# Reading a nanobody's interface with a DUF1064 protein

The starting design is a nanobody that sits against a DUF1064 domain-containing protein from Sphingomonadales, using CDR1, CDR3 and its framework. Nothing here has been measured: all structures and effects on binding are computed.

Target: MNGHIHDSRKEARRCNDLHILQSAGAIIGLRNQPRYDFHIAGRPVRMGNGQCARVTLDFAYFEIPGERAVAEDVKGRSKLADSRDWPLRRAIFKALYPEIELREIR

Starting binder: QVQLQESGGGLVQPGGSLRLSCAASGSIFYIYQMGWYRQVPGKERELVATIDDRGSTKFADSARGRFTISRGNAKNTVYLQMNNLKPEDTAVYYCWSVIEGLIRRLTWGQGTQVTVSS

Predicted structure:
């Protein structure tokens, strides 16, 4: 599994596919489990427990050509605990990172 | 701003070797990944090799077994050792880096020419 643990078979399959794309030069900068901390006006958005509010997605990379920044979230049953917050976190992510194309992989 | 400066290109005979270097400078927060692409005039850039912040490497099929990639101790420099060079390796070689920070940025160097001719 390309040296890391995945939450589902879909996630593992997508990881393998993305590594093939990177080896072929279609994407670069592939990162698993990218974390995006939320900052507003340069300040971290802190939750009541003191931790920075954030979203962790499944993959991030840049497409070649064009250098489009992409972040992916692979939908599967292994993410049920995160699903209650997802609409809010997705909206905040899109607002804070408008240059990143978010793809929800089914 | 981060700038990438390549060096080590040149003219070499088939079967020869070259070592390319790329040094990152400027306001560097964290370099997650570095690597090399190459471009033959009139064609799109193609991957040669990547190396991440943990030292994990990937190579294009055309480079596997002949090229190695490494990072310097400070992780701001990447090296591409190219052995058993062939005429089809002739290209402009571009260093690239992915910089981590509040946003991820992809940066390219200006390129260094590698020419392999008999």
């Amino acid at each position: 599994m390309n040296g890391h643990i995945h939450d589902s078979r879909k996630e593992a399959r997508r990881c393998n596919d993305l590594h093939i794309l990177q080896s072929a030069g279609a994407i670069i900068g592939l990162r698993n489990q990218p974390r995006y901390d939320f900052h507003i006006a340069g300040r971290p958005v802190r939750m009541g427990n003191g931790q920075c509010a954030r979203v962790t997605l499944d993959f991030a990379y840049f497409e070649i050509p064009g250098e489009r920044a992409v972040a992916e979230d692979v939908k599967g049953r292994s993410k049920l605990a995160d699903s209650r917050d997802w609409p809010l976190r997705r909206a905040i992510f899109k607002a804070l990172y408008p240059e990143i194309e978010l793809r929800e992989i089914r | 701003q981060v700038q990438l400066q390549e060096s080590g290109g040149g003219l070499v005979q088939p079967g020869g070797s070259l070592r390319l270097s790329c040094a990152a400078s400027g306001s560097i927060f964290y370099i997650y990944q570095m690597g090399w692409y190459r471009q033959v005039p009139g064609k799109e850039r193609e991957l040669v090799a990547t190396i991440d912040d943990r030292g994990s490497t990937k190579f294009a099929d055309s480079a596997r077994g002949r090229f190695t990639i490494s990072r310097g101790n400070a992780k701001n420099t990447v090296y591409l050792q190219m052995n058993n060079l062939k005429p089809e390796d002739t290209a402009v070689y571009y260093c690239w880096s992915v910089i981590e920070g509040l946003i991820r940025r992809l940066t390219w160097g200006q390129g260094t020419q590698v020419t392999v001719s008999s």

Residues are numbered sequentially along each chain, not by an antibody scheme.

The binder's Tyr37, Gln33, Arg104 and Tyr32 hydrogen-bond to the target backbone at Gly25, Gly29 and Leu30. Its Trp96, Val98, Leu106 and Trp108 cover a nonpolar patch formed by target Ile28, Phe62 and Ile64. Each round mutates the parent, meaning the best design so far, and is judged against it.

## The nonpolar patch and the loop beside it

Does L106D tighten or loosen binding?

It is predicted to loosen it. In the parent, Leu106 of CDR3 rests on target Ile28, Phe62 and Glu67. The variant has no reliable pose, but aspartate would plausibly put a negative charge against both nonpolar surface and another acid.

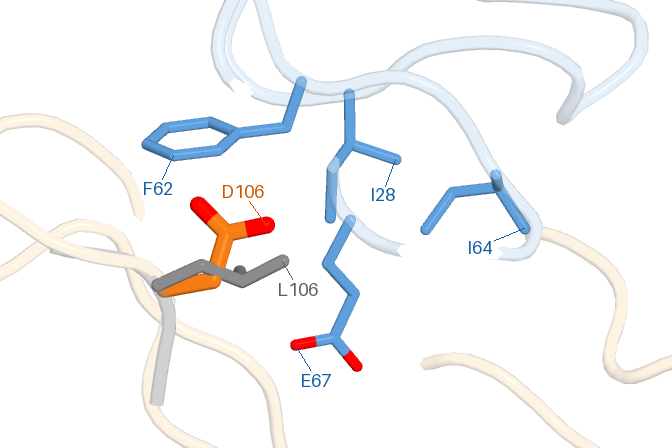
L106D overlaid on the parent's pose near target Ile28, Phe62 and Glu67, with the old side chain gray, the new one orange and target residues blue. Dashes in these pictures mark polar contacts in a single prediction; only those that persist from model to model count as bonds in the text.

A colleague thinks Q33M, in CDR1, weakens binding. Is that so?

No, predicted binding is comparable. Methionine trades glutamine's hydrogen bond to the target's Gly29 backbone for packing on that residue. Binder Arg104 gains a hydrogen bond to target Tyr36 but nears the like-charged Arg31. These changes may offset one another, and the parent stays.

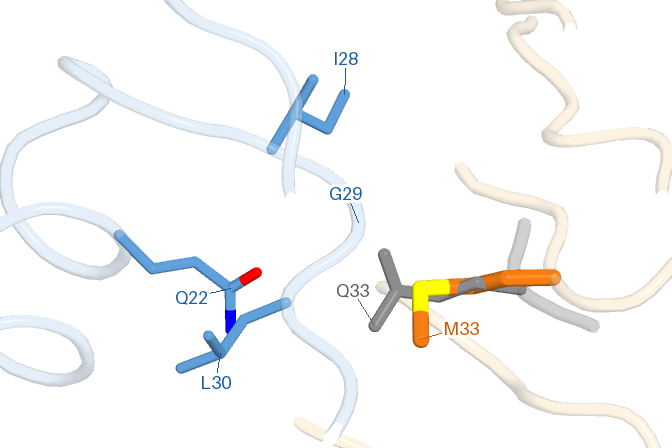
Q33M beside target Gln22, Ile28, Gly29 and Leu30.

What is the verdict on Q33R: tighter, looser or the same?

Looser, by prediction, and the model cannot place the variant with confidence. Since methionine is tolerated, losing glutamine's bond to target Gly29 seems an insufficient reason. Arginine's length or charge may be the trouble.

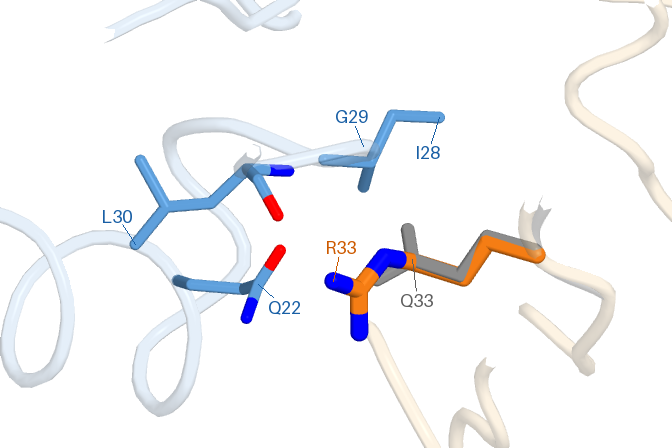
Q33R overlaid on the parent's pose near target Ile28, Gly29 and Leu30.

## CDR3 and its neighbors

Is binding tighter or looser after E100Y?

It is expected to be looser. Binder Glu100 only grazes target Arg31, and the variant yields no dependable pose. Losing an acid near that arginine could matter, as could adding a bulky ring.

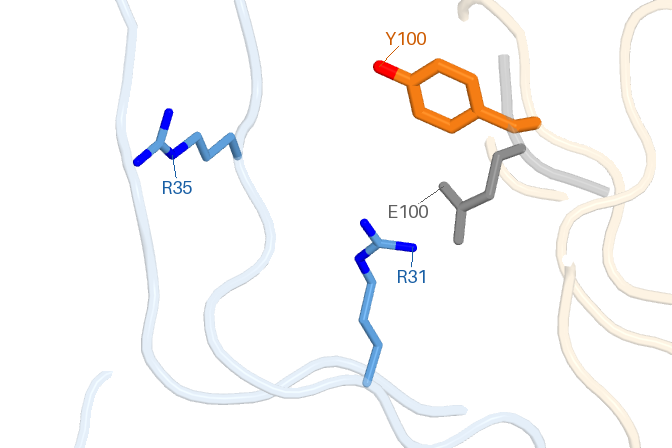
E100Y near target Arg31 and Arg35.

Is it true that I103N binds more poorly than the parent?

No, the two are modelled as about equal. Isoleucine lies against target Tyr97, while the polar asparagine merely brushes Glu99. Isoleucine's packing apparently contributes little, and the parent is kept.

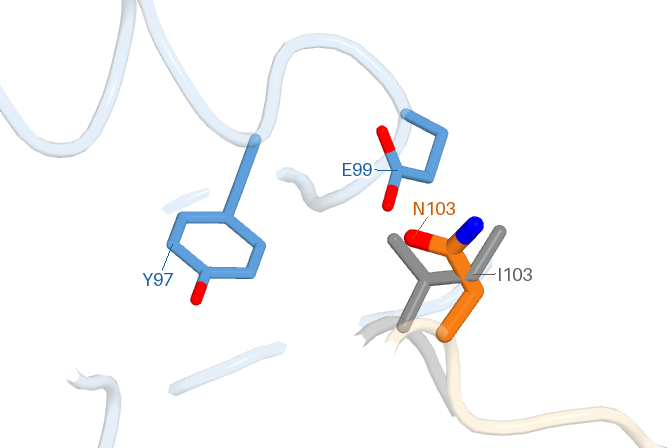
I103N near target Tyr97 and Glu99.

How do Y32F, Q33R and R104L fare together?

Predicted binding is weaker, with no trustworthy pose. The parent's side chains at all three positions hydrogen-bond to the target backbone at Gly29 or Leu30. Q33R is already unfavorable alone, so this round says little about the other two mutations.

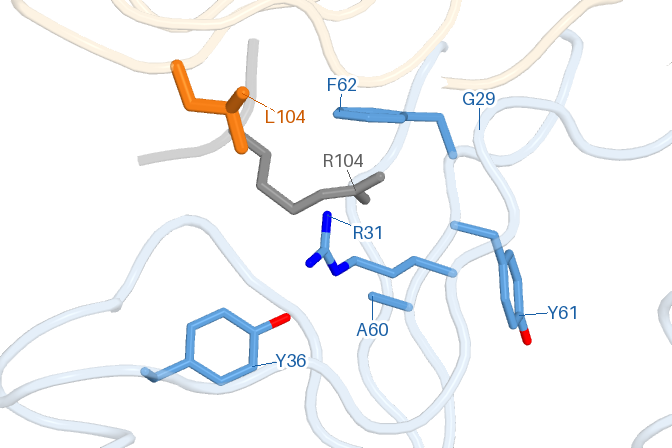
R104L overlaid on the parent's pose near target Gly29, Arg31 and Phe62.

Tighter or looser with E100D?

Neither, according to the model, so the parent stands. The shorter acid gives up the faint contact with target Arg31, which binder Arg104 now approaches. That contact looks dispensable here, suggesting that tyrosine's earlier cost comes from bulk or lost charge.

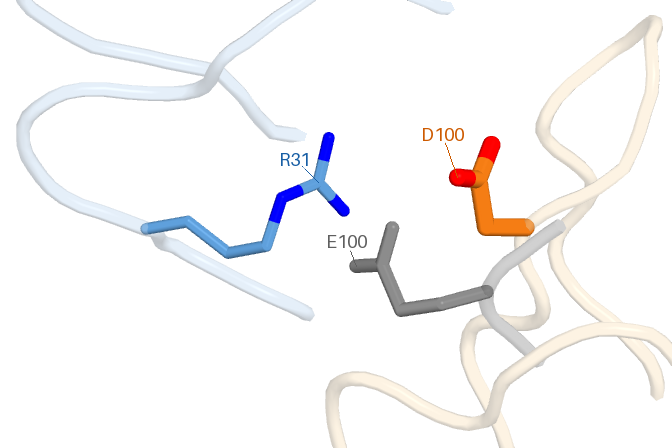
E100D near target Arg31.

Would a colleague be right to expect weaker binding from L102V?

No, computed binding is much the same. Leucine skims target His39 and Tyr97, and the smaller valine skims only Tyr97, so there is little to lose. Elsewhere, binder Lys58 meets target His19 and Arg104 nears target Arg31. The mutation is not kept.

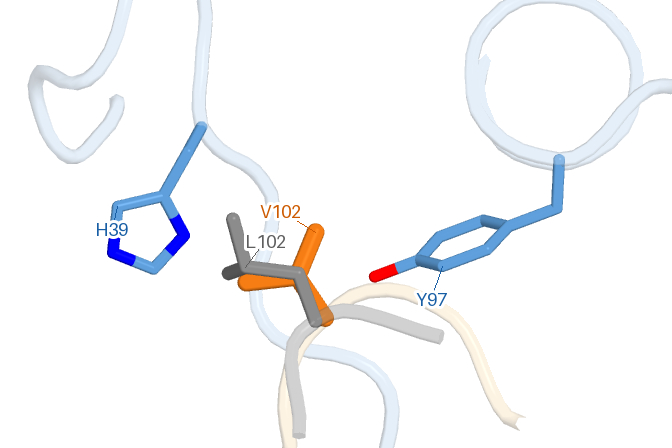
L102V near target His39 and Tyr97.

What is the call on I103P?

Much tighter, the model predicts. Proline keeps isoleucine's contact with target Tyr97 and adds Glu99 and Ile100. Binder Tyr32 also settles onto target Gly29, and Leu47 onto Gly25. Proline restricts the backbone and may hold CDR3 in a shape that fits, which neither isoleucine nor asparagine would enforce. This variant becomes the parent.

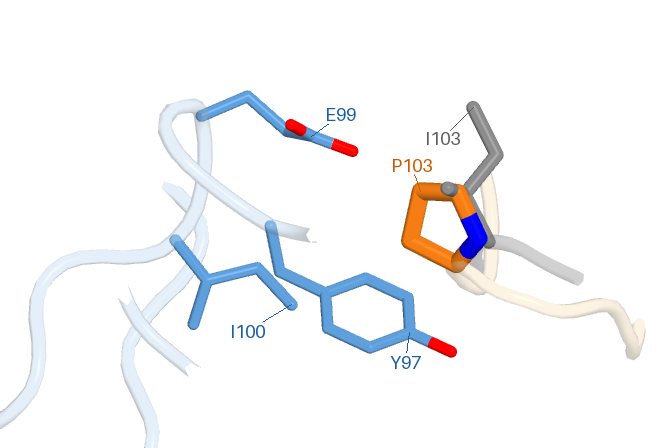
I103P beside target Tyr97, Glu99 and Ile100.

Does R104L on its own tighten or loosen binding?

Predicted binding is far looser. Arginine hydrogen-bonds to the target backbone at Gly29 and Ala60 while lying on Phe62. Leucine packs against Phe62 and Arg31 but cannot make those bonds, and binder Tyr37 loses its packing on target Gly25. The bonds seem to be worth much more than relief from the like charge of Arg31.

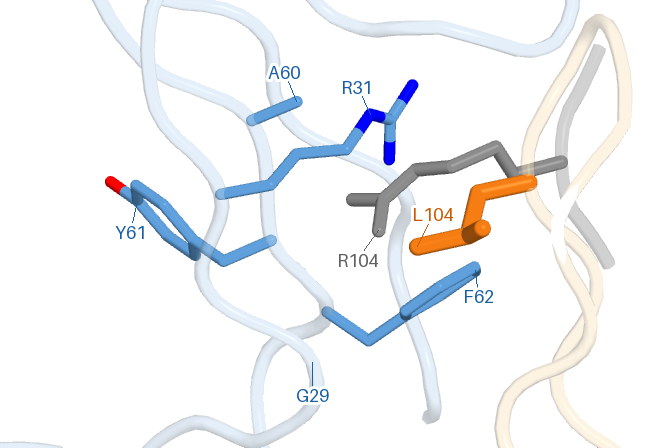
R104L among target Gly29, Arg31, Ala60 and Phe62.

Is it fair to suspect that Y32L, P103L and R105F together weaken binding?

Yes, the prediction agrees. Leu32 loses tyrosine's bond to target Leu30, instead packing on Arg31 and making a backbone hydrogen bond there. Leu103 keeps only Glu99 of proline's partners, and Phe105, like the arginine before it, hardly reaches Phe62. The binder shifts, breaking the bonds from its Gln33 to target Gly29 and its Tyr37 to Gly25, though Gln33 finds Leu30. No single mutation can be blamed.

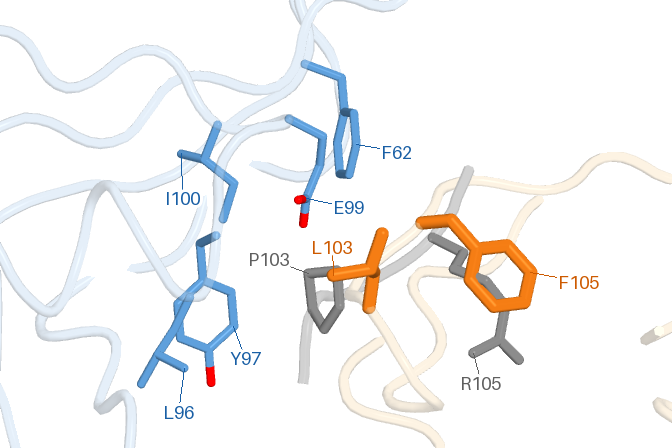
P103L and R105F near target Phe62, Tyr97, Glu99 and Ile100.

Tighter, looser or the same with R105K?

The same, as modelled. Both side chains are positive and only brush target Phe62, so the swap alters little. The parent is unchanged.

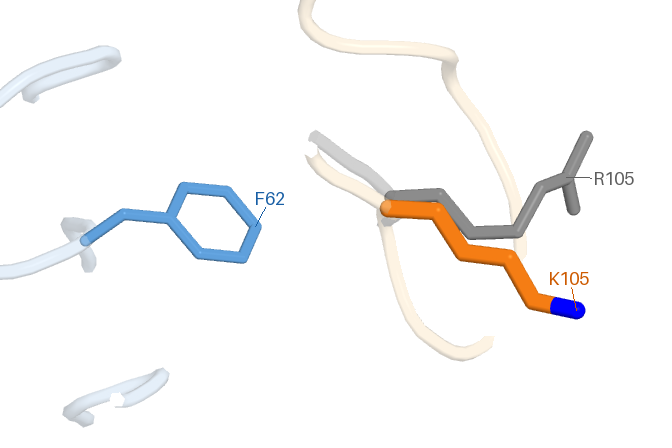
R105K near target Phe62.

Which way does L106Y move binding?

It is predicted to be much looser. Tyrosine keeps leucine's contacts with target Phe62 and Glu67 and adds a hydrogen bond to Glu67, but it leaves Ile28. The pose moves: binder Tyr32 loses its bond to target Leu30, and binder Gln33 switches from Gly29 to Leu30. Taken with aspartate, this suggests a site suited to a medium-sized nonpolar side chain.

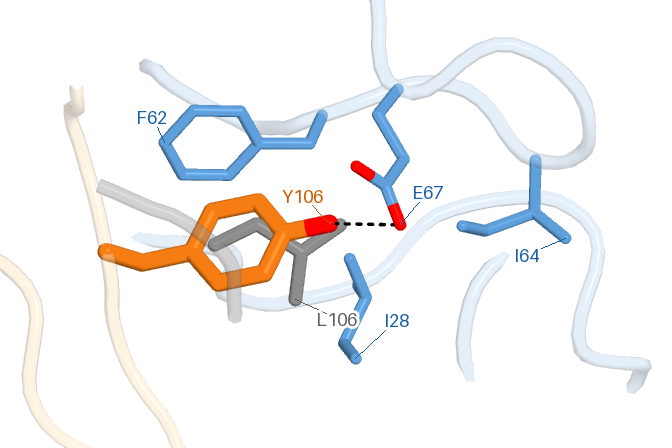
L106Y beside target Ile28, Phe62, Ile64 and Glu67.

## CDR1 and CDR2

A colleague expects F29E, Y30R and Y32F together to bind more poorly. Do they?

No, they are predicted to bind more strongly. Binder positions 29 and 30 make no lasting target contact before or after. Phe32 lacks tyrosine's hydroxyl and its bond to target Leu30, but lies across Gly29, Leu30 and Arg31. That packing may help, though the contacts do not show which mutation is responsible. All three carry forward into the new parent.

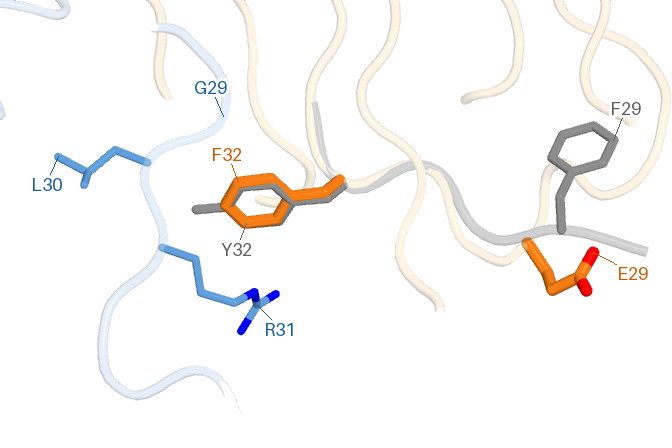
Y32F and F29E, with target Gly29, Leu30 and Arg31.

What is the verdict on Q33L, K58Y and P103R combined?

Far looser, by prediction. Leu33 replaces the bond to target Gly29 with packing on Ile28, Gly29 and Phe62. In CDR2, Lys58 only skirts target Gln22 and Ser23, whereas Tyr58 lands on Gly25, Ile28 and Ile64. Arg103 meets Tyr97, while this parent's proline meets Glu99. The binder is displaced, and its Tyr37 abandons the Gly25 backbone for Glu67. The new packing apparently fails to repay the lost arrangement, but the mutations' separate effects are unknown.

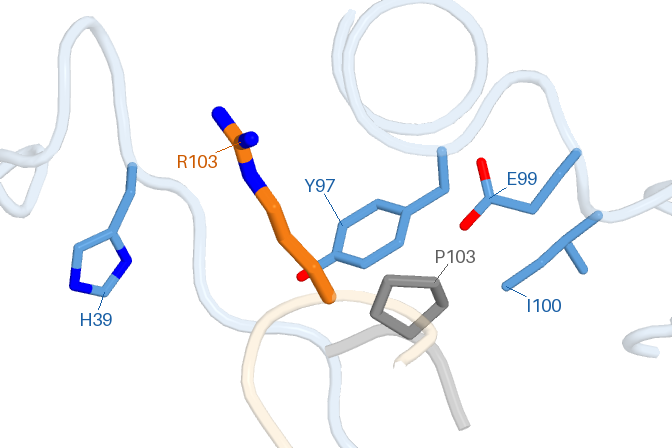
P103R near target His39, Tyr97, Glu99 and Ile100.

Is binding tighter or looser after K58I?

Tighter, in the model. Where lysine scarcely reaches target Gln22 and Ser23, isoleucine packs against both. A compact, branched side chain probably sits better on this helix than a flexible, charged one. The mutation is kept.

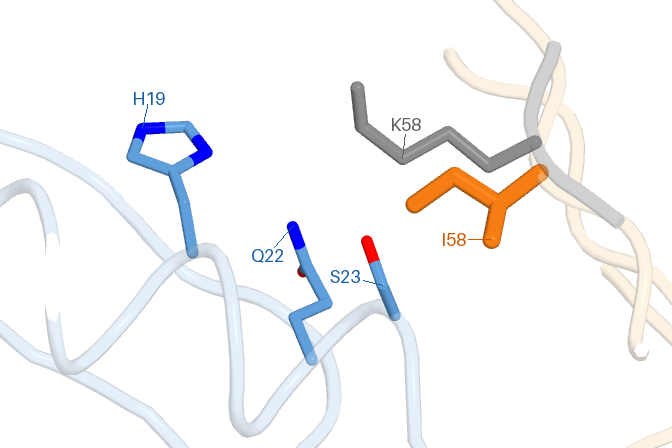
K58I beside target His19, Gln22 and Ser23.

## What this target wants

The best design carries F29E, Y30R, Y32F, K58I and I103P. It is predicted to bind far better than the start, with a confidently modelled interface.

Final binder: QVQLQESGGGLVQPGGSLRLSCAASGSIERIFQMGWYRQVPGKERELVATIDDRGSTIFADSARGRFTISRGNAKNTVYLQMNNLKPEDTAVYYCWSVIEGLPRRLTWGQGTQVTVSS

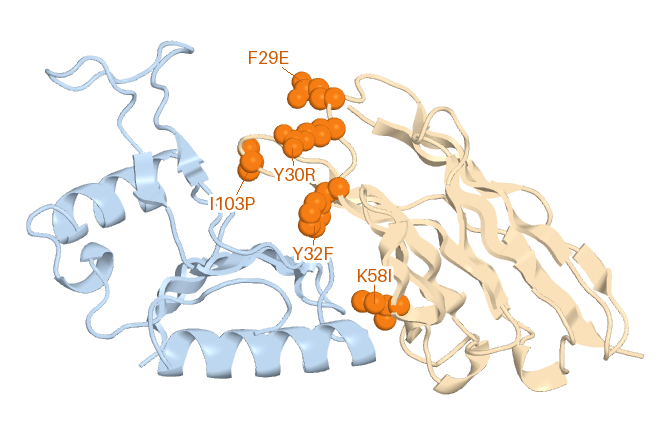
The final complex, with the target pale blue, the binder pale orange and side chains that differ from the start as orange spheres.

The predictions favor hydrogen-bond donors that reach the target's exposed backbone: binder Arg104 and Gln33 at Gly29, and Tyr37 at Gly25. Arg104 has the strongest support, while position 33 also accepts methionine. They also favor nonpolar cover over target Ile28, Phe62 and Ile64, supplied by binder Leu106, Trp96, Val98 and Trp108.

Around that core, the model prefers proline at binder position 103 and isoleucine at 58. Phenylalanine suits 32, at least alongside Glu29 and Arg30. Position 100 takes either acid, and Glu100 forms a salt bridge with target Arg31 in the final design. Positions 102 and 105 tolerate conservative swaps.

The predictions disfavor aspartate or tyrosine at binder position 106, leucine at 104, arginine at 33 and tyrosine at 100. They also warn against chasing new contacts that shift the binder off its backbone hydrogen bonds.